The target is Darcynin 1, a protein from Bacteroidota, and the sequence used here may represent one domain of it. Its binding site spans helices, neighbouring strands and the loops between them.

Target sequence: MNYTIILLVKATPQWLTLPRPERDLFVQTEVRAVLDKFADQCSIRLFDCDFTHAHVSDFMIIETTNLEQYSYLIGYLRESKTLAVPYFEIKDIIVGVPNNFRGPMNIDDIRQAG

The starting binder is an antibody Fv: VH: QVQLVQSGAEVKKPGSSVKVSCKASGGSISDGRISWVRQAPGQGLEWMGWIKPFPGSINYAQKFQGRVIITADESSNTAYMELNSLKSEDTAVYYCAKLTVIDWEIGGMTIHKYKEIWGQGTMVTVSS VL: DIVLTQTPLSLPVSLGDQASISCRSSQSLVLFFGNNYLHWYLQKPGQSPKLLIYKASNRASGVPDRFSGSGSGTDFTLKISRVEAEDLGVYFCSQDTFPPLRTFGAGTKLELK

Folding the sequences together gives this model.
């Protein structure tokens, strides 16, 4: 089963007070190091939403078929400066499955019910 | 440049075991996924299992569950595959393959890397 | 398990010919963010397999642009625009969708007429 996980976070003052070159270096080294360890089983996209949301600055969409690998990923993020300083606070975690697991609709069944 | 060097050819009797080594150089075995794949003479490729030394995950193909043991030793930068209760149909070349994936997007930065390096293969012959 | 069926099993060619190899999957290989987790390998005689194409259409590092991959879902194609002597060997398709379970097609032998 392919799980979709949405990790909602808010940048902290500790992050926002860093000079831009330090923030860029942190992403390119520390964030990448964690993400690369799981990239074979957890596909990840990161989004900026600070301009449209008062309580969430960024979110991460993670697709995986292996929730154990996701659990290691989040564990390493929690131990890293990203979440331990913290540079970002977790606001929510949303886990979903594909809506098609309910099965296809049969049009003949609908006609009979009408 | 990452390279994988496997142990030498072996001749084994039915019922015995074999342990094939796969030593990495130019990179760590802990930064990827190592699969074991075999190829009987004149036949196709058959996946046996994989190990992620970090964080320590292992998965075996169902056909080999209970007969194969895949391990890794980070101090020697070497992965191992042990196959027990050998039969003549286990005669094959055994390969290790290391997969390294980068596949994520941050802002306007997209990074895609998919690199797989194979060892030279180890011939295992099972005969009475 | 996902079964990959390659056609043809043997493909005789002359150098300079266009070649086309098919791989059909028993299940859809669409996975993370709509990507197709179908890969192509070339194994030359006496050598290990070498990755040519990953995720249906992406050439691996160092692979000439005469190789192209296409397809989606269950049907995939590898094309060679002008066959060279170094392209001869056995081509395999492979998938690694669930969990990183891998299966391989039976292979297509590209050989001189």

All structures and binding effects described here are computed rather than measured. Numbering runs sequentially along each chain, not by an antibody scheme. Binder residues are marked VH or VL, and unmarked residues belong to the target.

In the starting complex, VH Arg33 and VH Lys52 form salt bridges with Asp40, while VH Phe54 and VH Pro55 rest against the helices. In CDR-H3, VH Trp104 lies against Arg32, Leu35 and Ile44, and the backbone of VH Glu105 pairs with a target strand. CDR-L1 brings VL Phe32 and VL Phe33 to the surface around Ser43 and Glu63. Each design is compared with its parent, the best design so far.

The first design is VH Phe54Leu/Ile106Val, and its predicted binding worsens sharply. In the parent, VH Phe54 contacts Lys37 and Tyr76, and VH Ile106 contacts Val27 and Leu46. Both replacements are hydrophobic but smaller, so they may leave these patches poorly filled. The variant cannot be placed reliably on the target, and neither edit can be blamed alone. The starting Fv remains the parent.

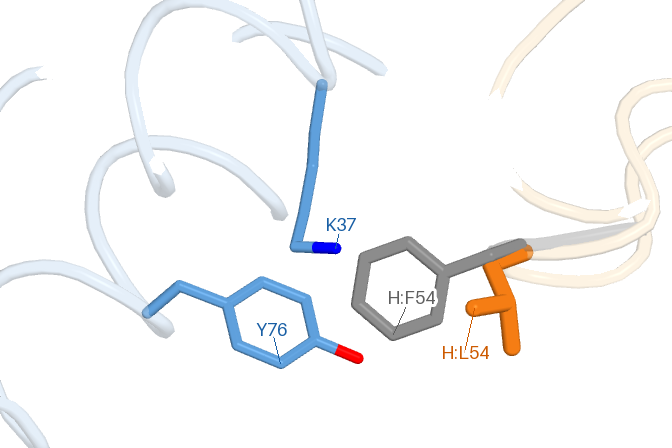
VH Phe54Leu is laid onto the parent's pose beside Lys37 and Tyr76, with the old side chain gray, the new one orange and target residues blue. The close-ups each come from a single predicted structure, whose polar contacts are dashed; some don't hold up in repeat predictions, and the text doesn't count them.

Predicted binding strength for VH Pro55Gln/VL Phe33Tyr is far lower than for the parent. VH Pro55 ordinarily sits against Phe38 and Tyr72, while VL Phe33 lies across Ser43, Arg45, Ile61 and Glu63. Each edit adds a polar group that could be costly to bury, although no dependable model of the complex emerges to check this. Neither is kept.

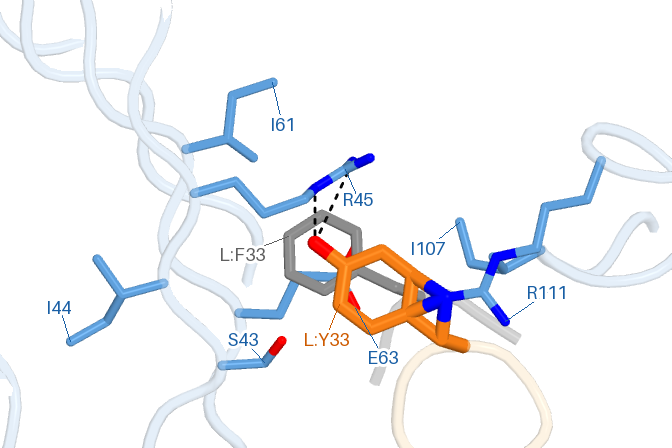
VL Phe33Tyr is shown with target residues including Ser43, Arg45, Ile61 and Glu63.

The VL Asp96Ile design is assessed next, and its computed binding is stronger than the parent's. This CDR-L3 position makes no persistent target contact before or after the edit, so contacts do not explain the gain. Exchanging a charge for a hydrophobic side chain may help the antibody's own loops settle. This design becomes the parent.

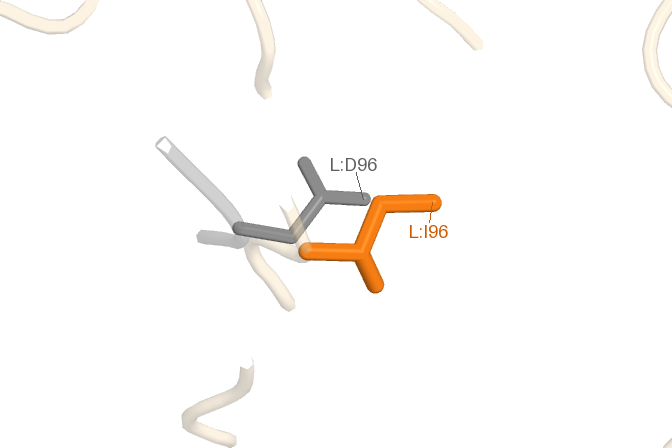
VL Asp96Ile is shown with no target residue near enough to draw.

Against the target, VH Pro55Lys/VL Phe33Ile is predicted to perform far worse than the parent. A flexible, charged side chain replaces the proline beside Tyr72, and a branched one replaces the flat ring covering the strands. Either could spoil the fit, but the bound arrangement is too uncertain to say how. The parent is retained.

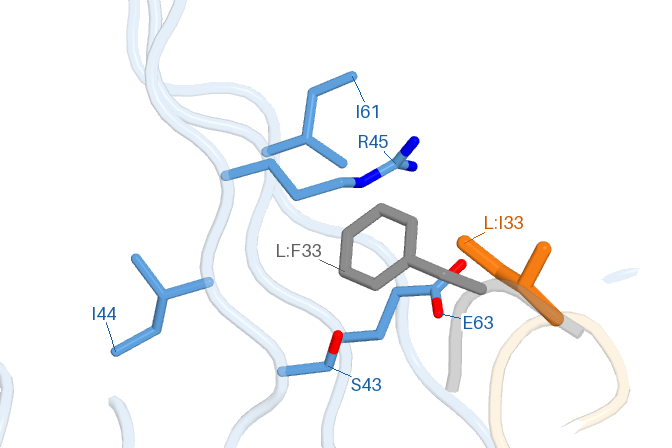
VL Phe33Ile is shown with Ser43, Ile44, Arg45, Ile61 and Glu63.

Compared with the parent, VH Ser57Asp/VL Pro99Asp is predicted to bind better. In CDR-H2, VH Ser57 only grazes Gln69, whereas the aspartate forms a hydrogen bond with it. VL position 99, in CDR-L3, has no lasting target contact in either form. A carboxylate is a good partner for a glutamine amide, making the new bond a plausible contributor, though the edits are not tested separately. The gain comes despite losses elsewhere, including a salt bridge from VH Asp103 to Arg45. Both edits are carried forward.

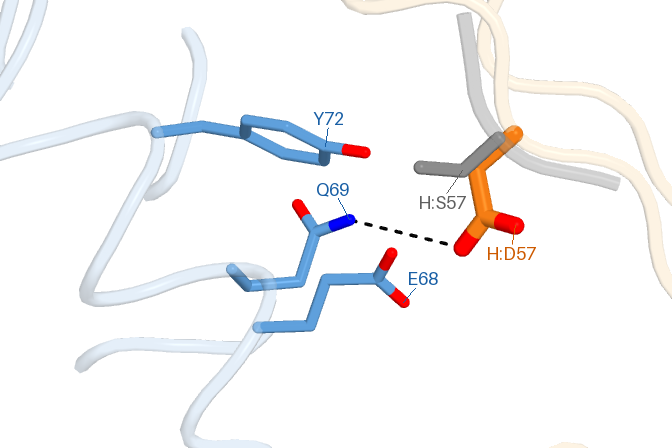
VH Ser57Asp is shown with Glu68, Gln69 and Tyr72.

In silico, VH Asp31Ser/Asp57Glu should lower affinity for the target. VH Asp31, in CDR-H1, brushes Lys37, and serine gives up even that. At VH position 57, the longer glutamate loses the hydrogen bond and merely skims Gln41 and Gln69. The reach of the carboxylate may therefore matter as well as its charge. The contacts lost in making the parent return, but evidently do not compensate, and the edits are dropped.

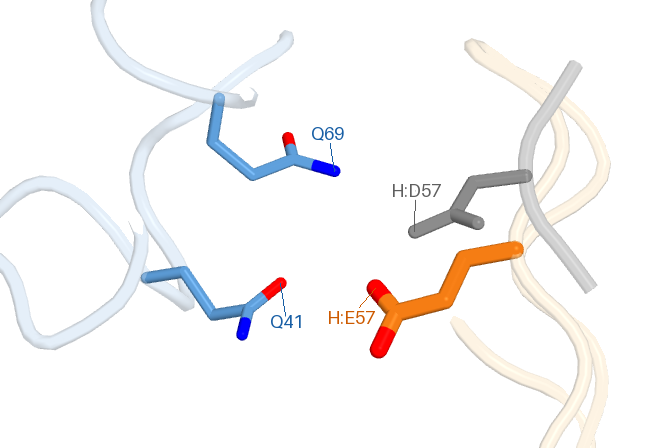
VH Asp57Glu is shown with Gln41 and Gln69.

With VH Asp31Tyr/Ile102Ala, predicted binding worsens. The tyrosine makes fuller contact with Lys37 than the aspartate does. In CDR-H3, however, VH Ile102 sits against Asp36, and alanine only just reaches Arg32, Asp36 and Ala39. The lost packing may outweigh the gain, although replacing VH Asp31, which the previous design also does, could carry its own cost. The parent stands.

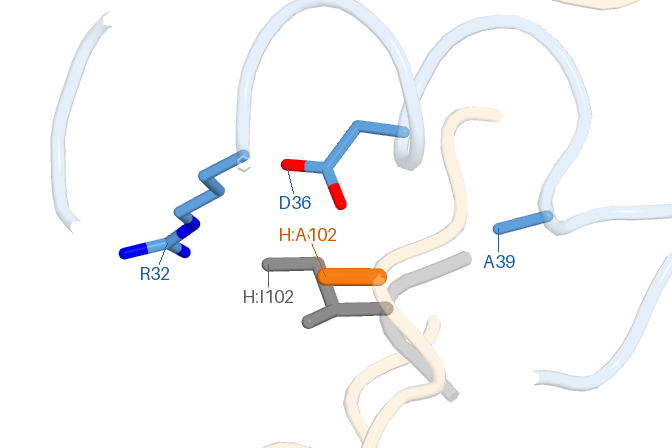
VH Ile102Ala is shown with Arg32, Asp36 and Ala39.

Modelled binding strength for VL Phe32Ile is far below the parent's. The original ring touches Asn2, Gln41, Ser43, Glu63 and Thr64, and without it no reliable bound arrangement is found. Because this edit is made alone, the loss can be assigned to it. Hydrophobicity seems insufficient here: this largely polar surface probably suits a broad, flat ring. The phenylalanine stays.

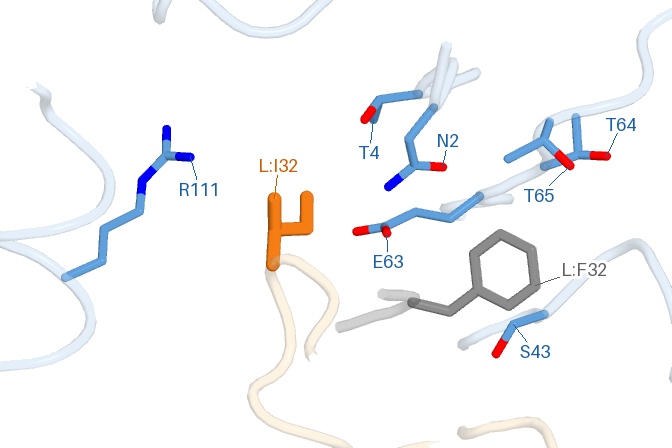
VL Phe32Ile is laid onto the parent's pose among target residues including Asn2, Ser43, Glu63 and Thr64.

For VL Phe33Leu/Thr97Ile, computed binding is much weaker than that of the parent. VL Phe33 has extensive contact with the strands, whereas VL Thr97, in CDR-L3, hardly meets Asp40. Removal of the ring is thus the likelier cause, but the edits are paired and the new contacts cannot be established. Both are discarded.

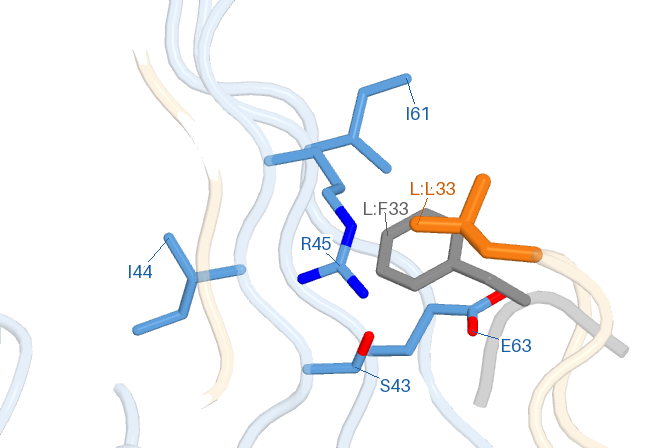
VL Phe33Leu is shown with Ser43, Ile44, Arg45, Ile61 and Glu63.

Against the target, VH Phe54Leu/VL Phe33Tyr is expected to perform much worse than the parent. The leucine loses Phe38 and keeps only faint contact with Lys37 and Tyr76. The tyrosine hydrogen-bonds to Glu63 but no longer rests on Ile44 or Ile61, suggesting that its hydroxyl draws the ring away from these nonpolar residues. Neighbouring contacts in both loops also disappear. The parent is unchanged.

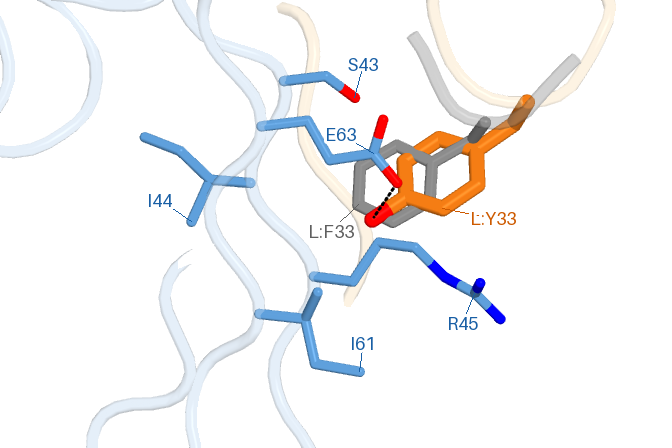
VL Phe33Tyr is shown with Ser43, Ile44, Arg45, Ile61 and Glu63.

Relative to the parent, VH Arg33Asp/Ile102Val gives worse predicted binding. The first edit, in CDR-H1, replaces the salt bridge to Asp40 with two negative charges close together, which probably repel. The second shortens the side chain lying against Asp36 and leaves only a glancing contact. VH Lys52 also loses its hydrogen bonds to Gln41 and Gln69. Either edit could contribute, and neither is adopted.

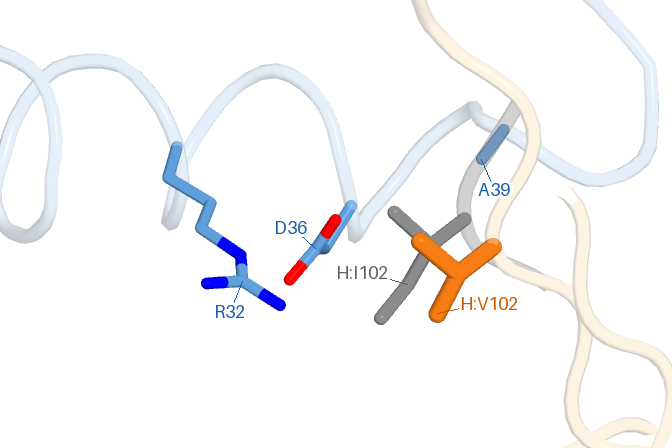
VH Ile102Val is shown with Arg32, Asp36 and Ala39.

In silico, VH Ile106Trp should leave affinity about the same. The isoleucine contacts Leu46, and the larger indole extends to Val27 and Val31 as well. Some polar contacts appear elsewhere, while VH Phe54 and VL Leu31 lose packing. This hydrophobic patch seems to have room for a large residue, but the gains and losses may cancel. The parent keeps its isoleucine.

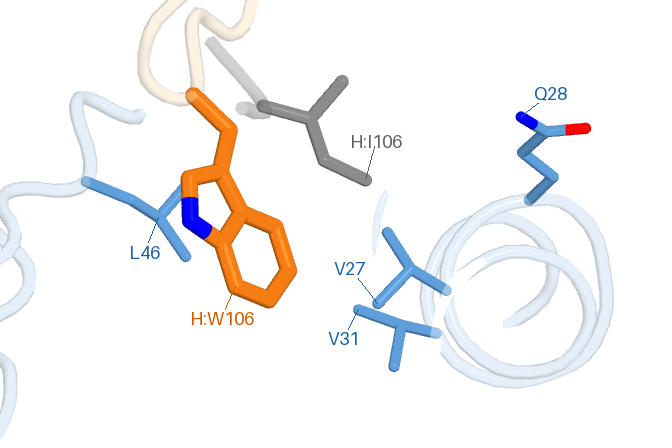
VH Ile106Trp is shown with Val27, Gln28, Val31 and Leu46.

With VH Glu105Asp, predicted binding holds roughly level. The glutamate forms a backbone hydrogen bond with Ile44 and a salt bridge with Arg45, whereas the shorter aspartate only brushes that strand. VH Asp103 takes up a salt bridge with Arg45, which may explain the tolerance. The edit is not carried forward.

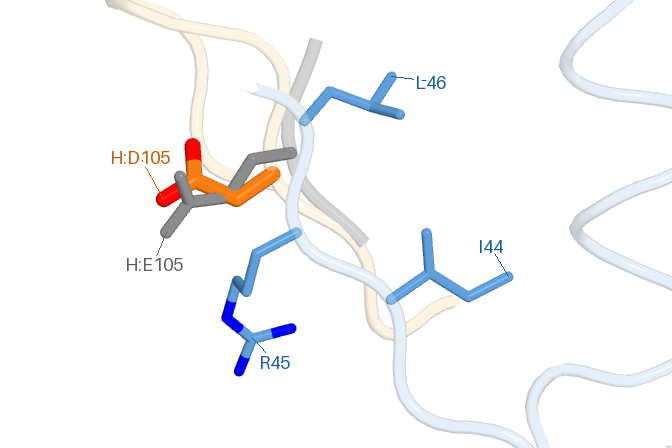
VH Glu105Asp is shown with Ile44, Arg45 and Leu46.

Predicted binding strength for VH Pro53Leu/Met109Gln is higher than for the parent. Neither position, in CDR-H2 and CDR-H3 respectively, holds a steady target contact before or after. Elsewhere, VH Arg33 gains a hydrogen bond to Gln41, and VH Asp103 a salt bridge to Arg45. VH Lys52 exchanges its bonds to Gln41 and Gln69 for one to the Lys37 backbone, and VH Phe54 loses its packing against Lys37. The benefit is probably indirect, through loop shape, and cannot be assigned to either edit. This design becomes the parent.

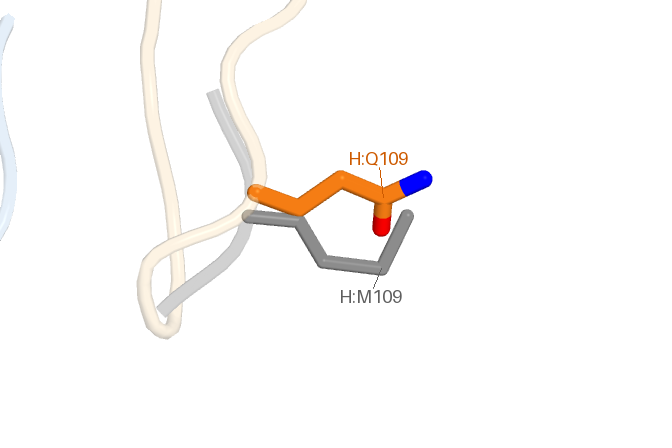
VH Met109Gln is shown with no target residue near enough to draw.

For VH Asp103Ala, computed binding is weaker than that of the parent. The aspartate hydrogen-bonds to Ser43, makes backbone hydrogen bonds with Ile44 and Arg45, and pairs with the charge of Arg45. Alanine has only a backbone hydrogen bond to Asp36. VH Trp104 and VH Glu105 also lose their hold on Ile44, suggesting that the aspartate helps align CDR-H3 with the strand. New packing by VH Phe54 and VH His112 does not make up the difference, and the edit is dropped.

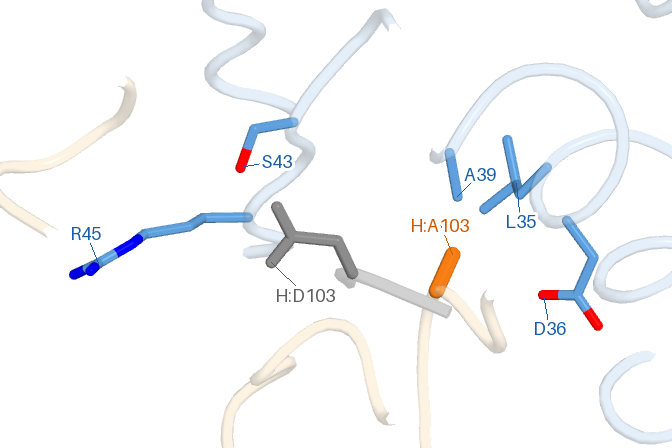
VH Asp103Ala is shown with Leu35, Asp36, Ala39, Ser43 and Arg45.

The best design overall combines VH Pro53Leu/Ser57Asp/Met109Gln with VL Asp96Ile/Pro99Asp and is predicted to bind far better than the starting Fv.

Its sequence is: VH: QVQLVQSGAEVKKPGSSVKVSCKASGGSISDGRISWVRQAPGQGLEWMGWIKLFPGDINYAQKFQGRVIITADESSNTAYMELNSLKSEDTAVYYCAKLTVIDWEIGGQTIHKYKEIWGQGTMVTVSS VL: DIVLTQTPLSLPVSLGDQASISCRSSQSLVLFFGNNYLHWYLQKPGQSPKLLIYKASNRASGVPDRFSGSGSGTDFTLKISRVEAEDLGVYFCSQITFDPLRTFGAGTKLELK

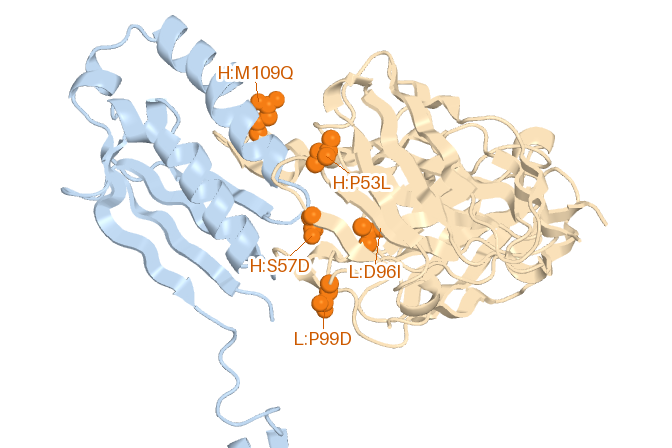
The final complex shows the target in pale blue and the binder in pale orange, with side chains that differ from the start as orange spheres.

For this target, the predictions favor aromatic rings over the strands and complementary charges beside them. Phenylalanine is preferred at VL 32 and probably at VL 33, although the latter is changed only alongside other edits, as are VH Phe54, VH Pro55 and VH Ile102, which also appear worth keeping. Positive side chains at VH 33 and VH 52 meet Asp40, and aspartate at VH 57 reaches Gln41 or Gln69. In CDR-H3, the favored arrangement is aspartate at VH 103, the existing tryptophan at VH 104, either acidic residue at VH 105 and a sizeable hydrophobic one at VH 106.

The predictions argue against shrinking the packed side chains, making them more polar, or placing a negative charge against Asp40. They favor preserving this core and varying the loop positions around it, since every improved design includes an edit with no steady target contact of its own.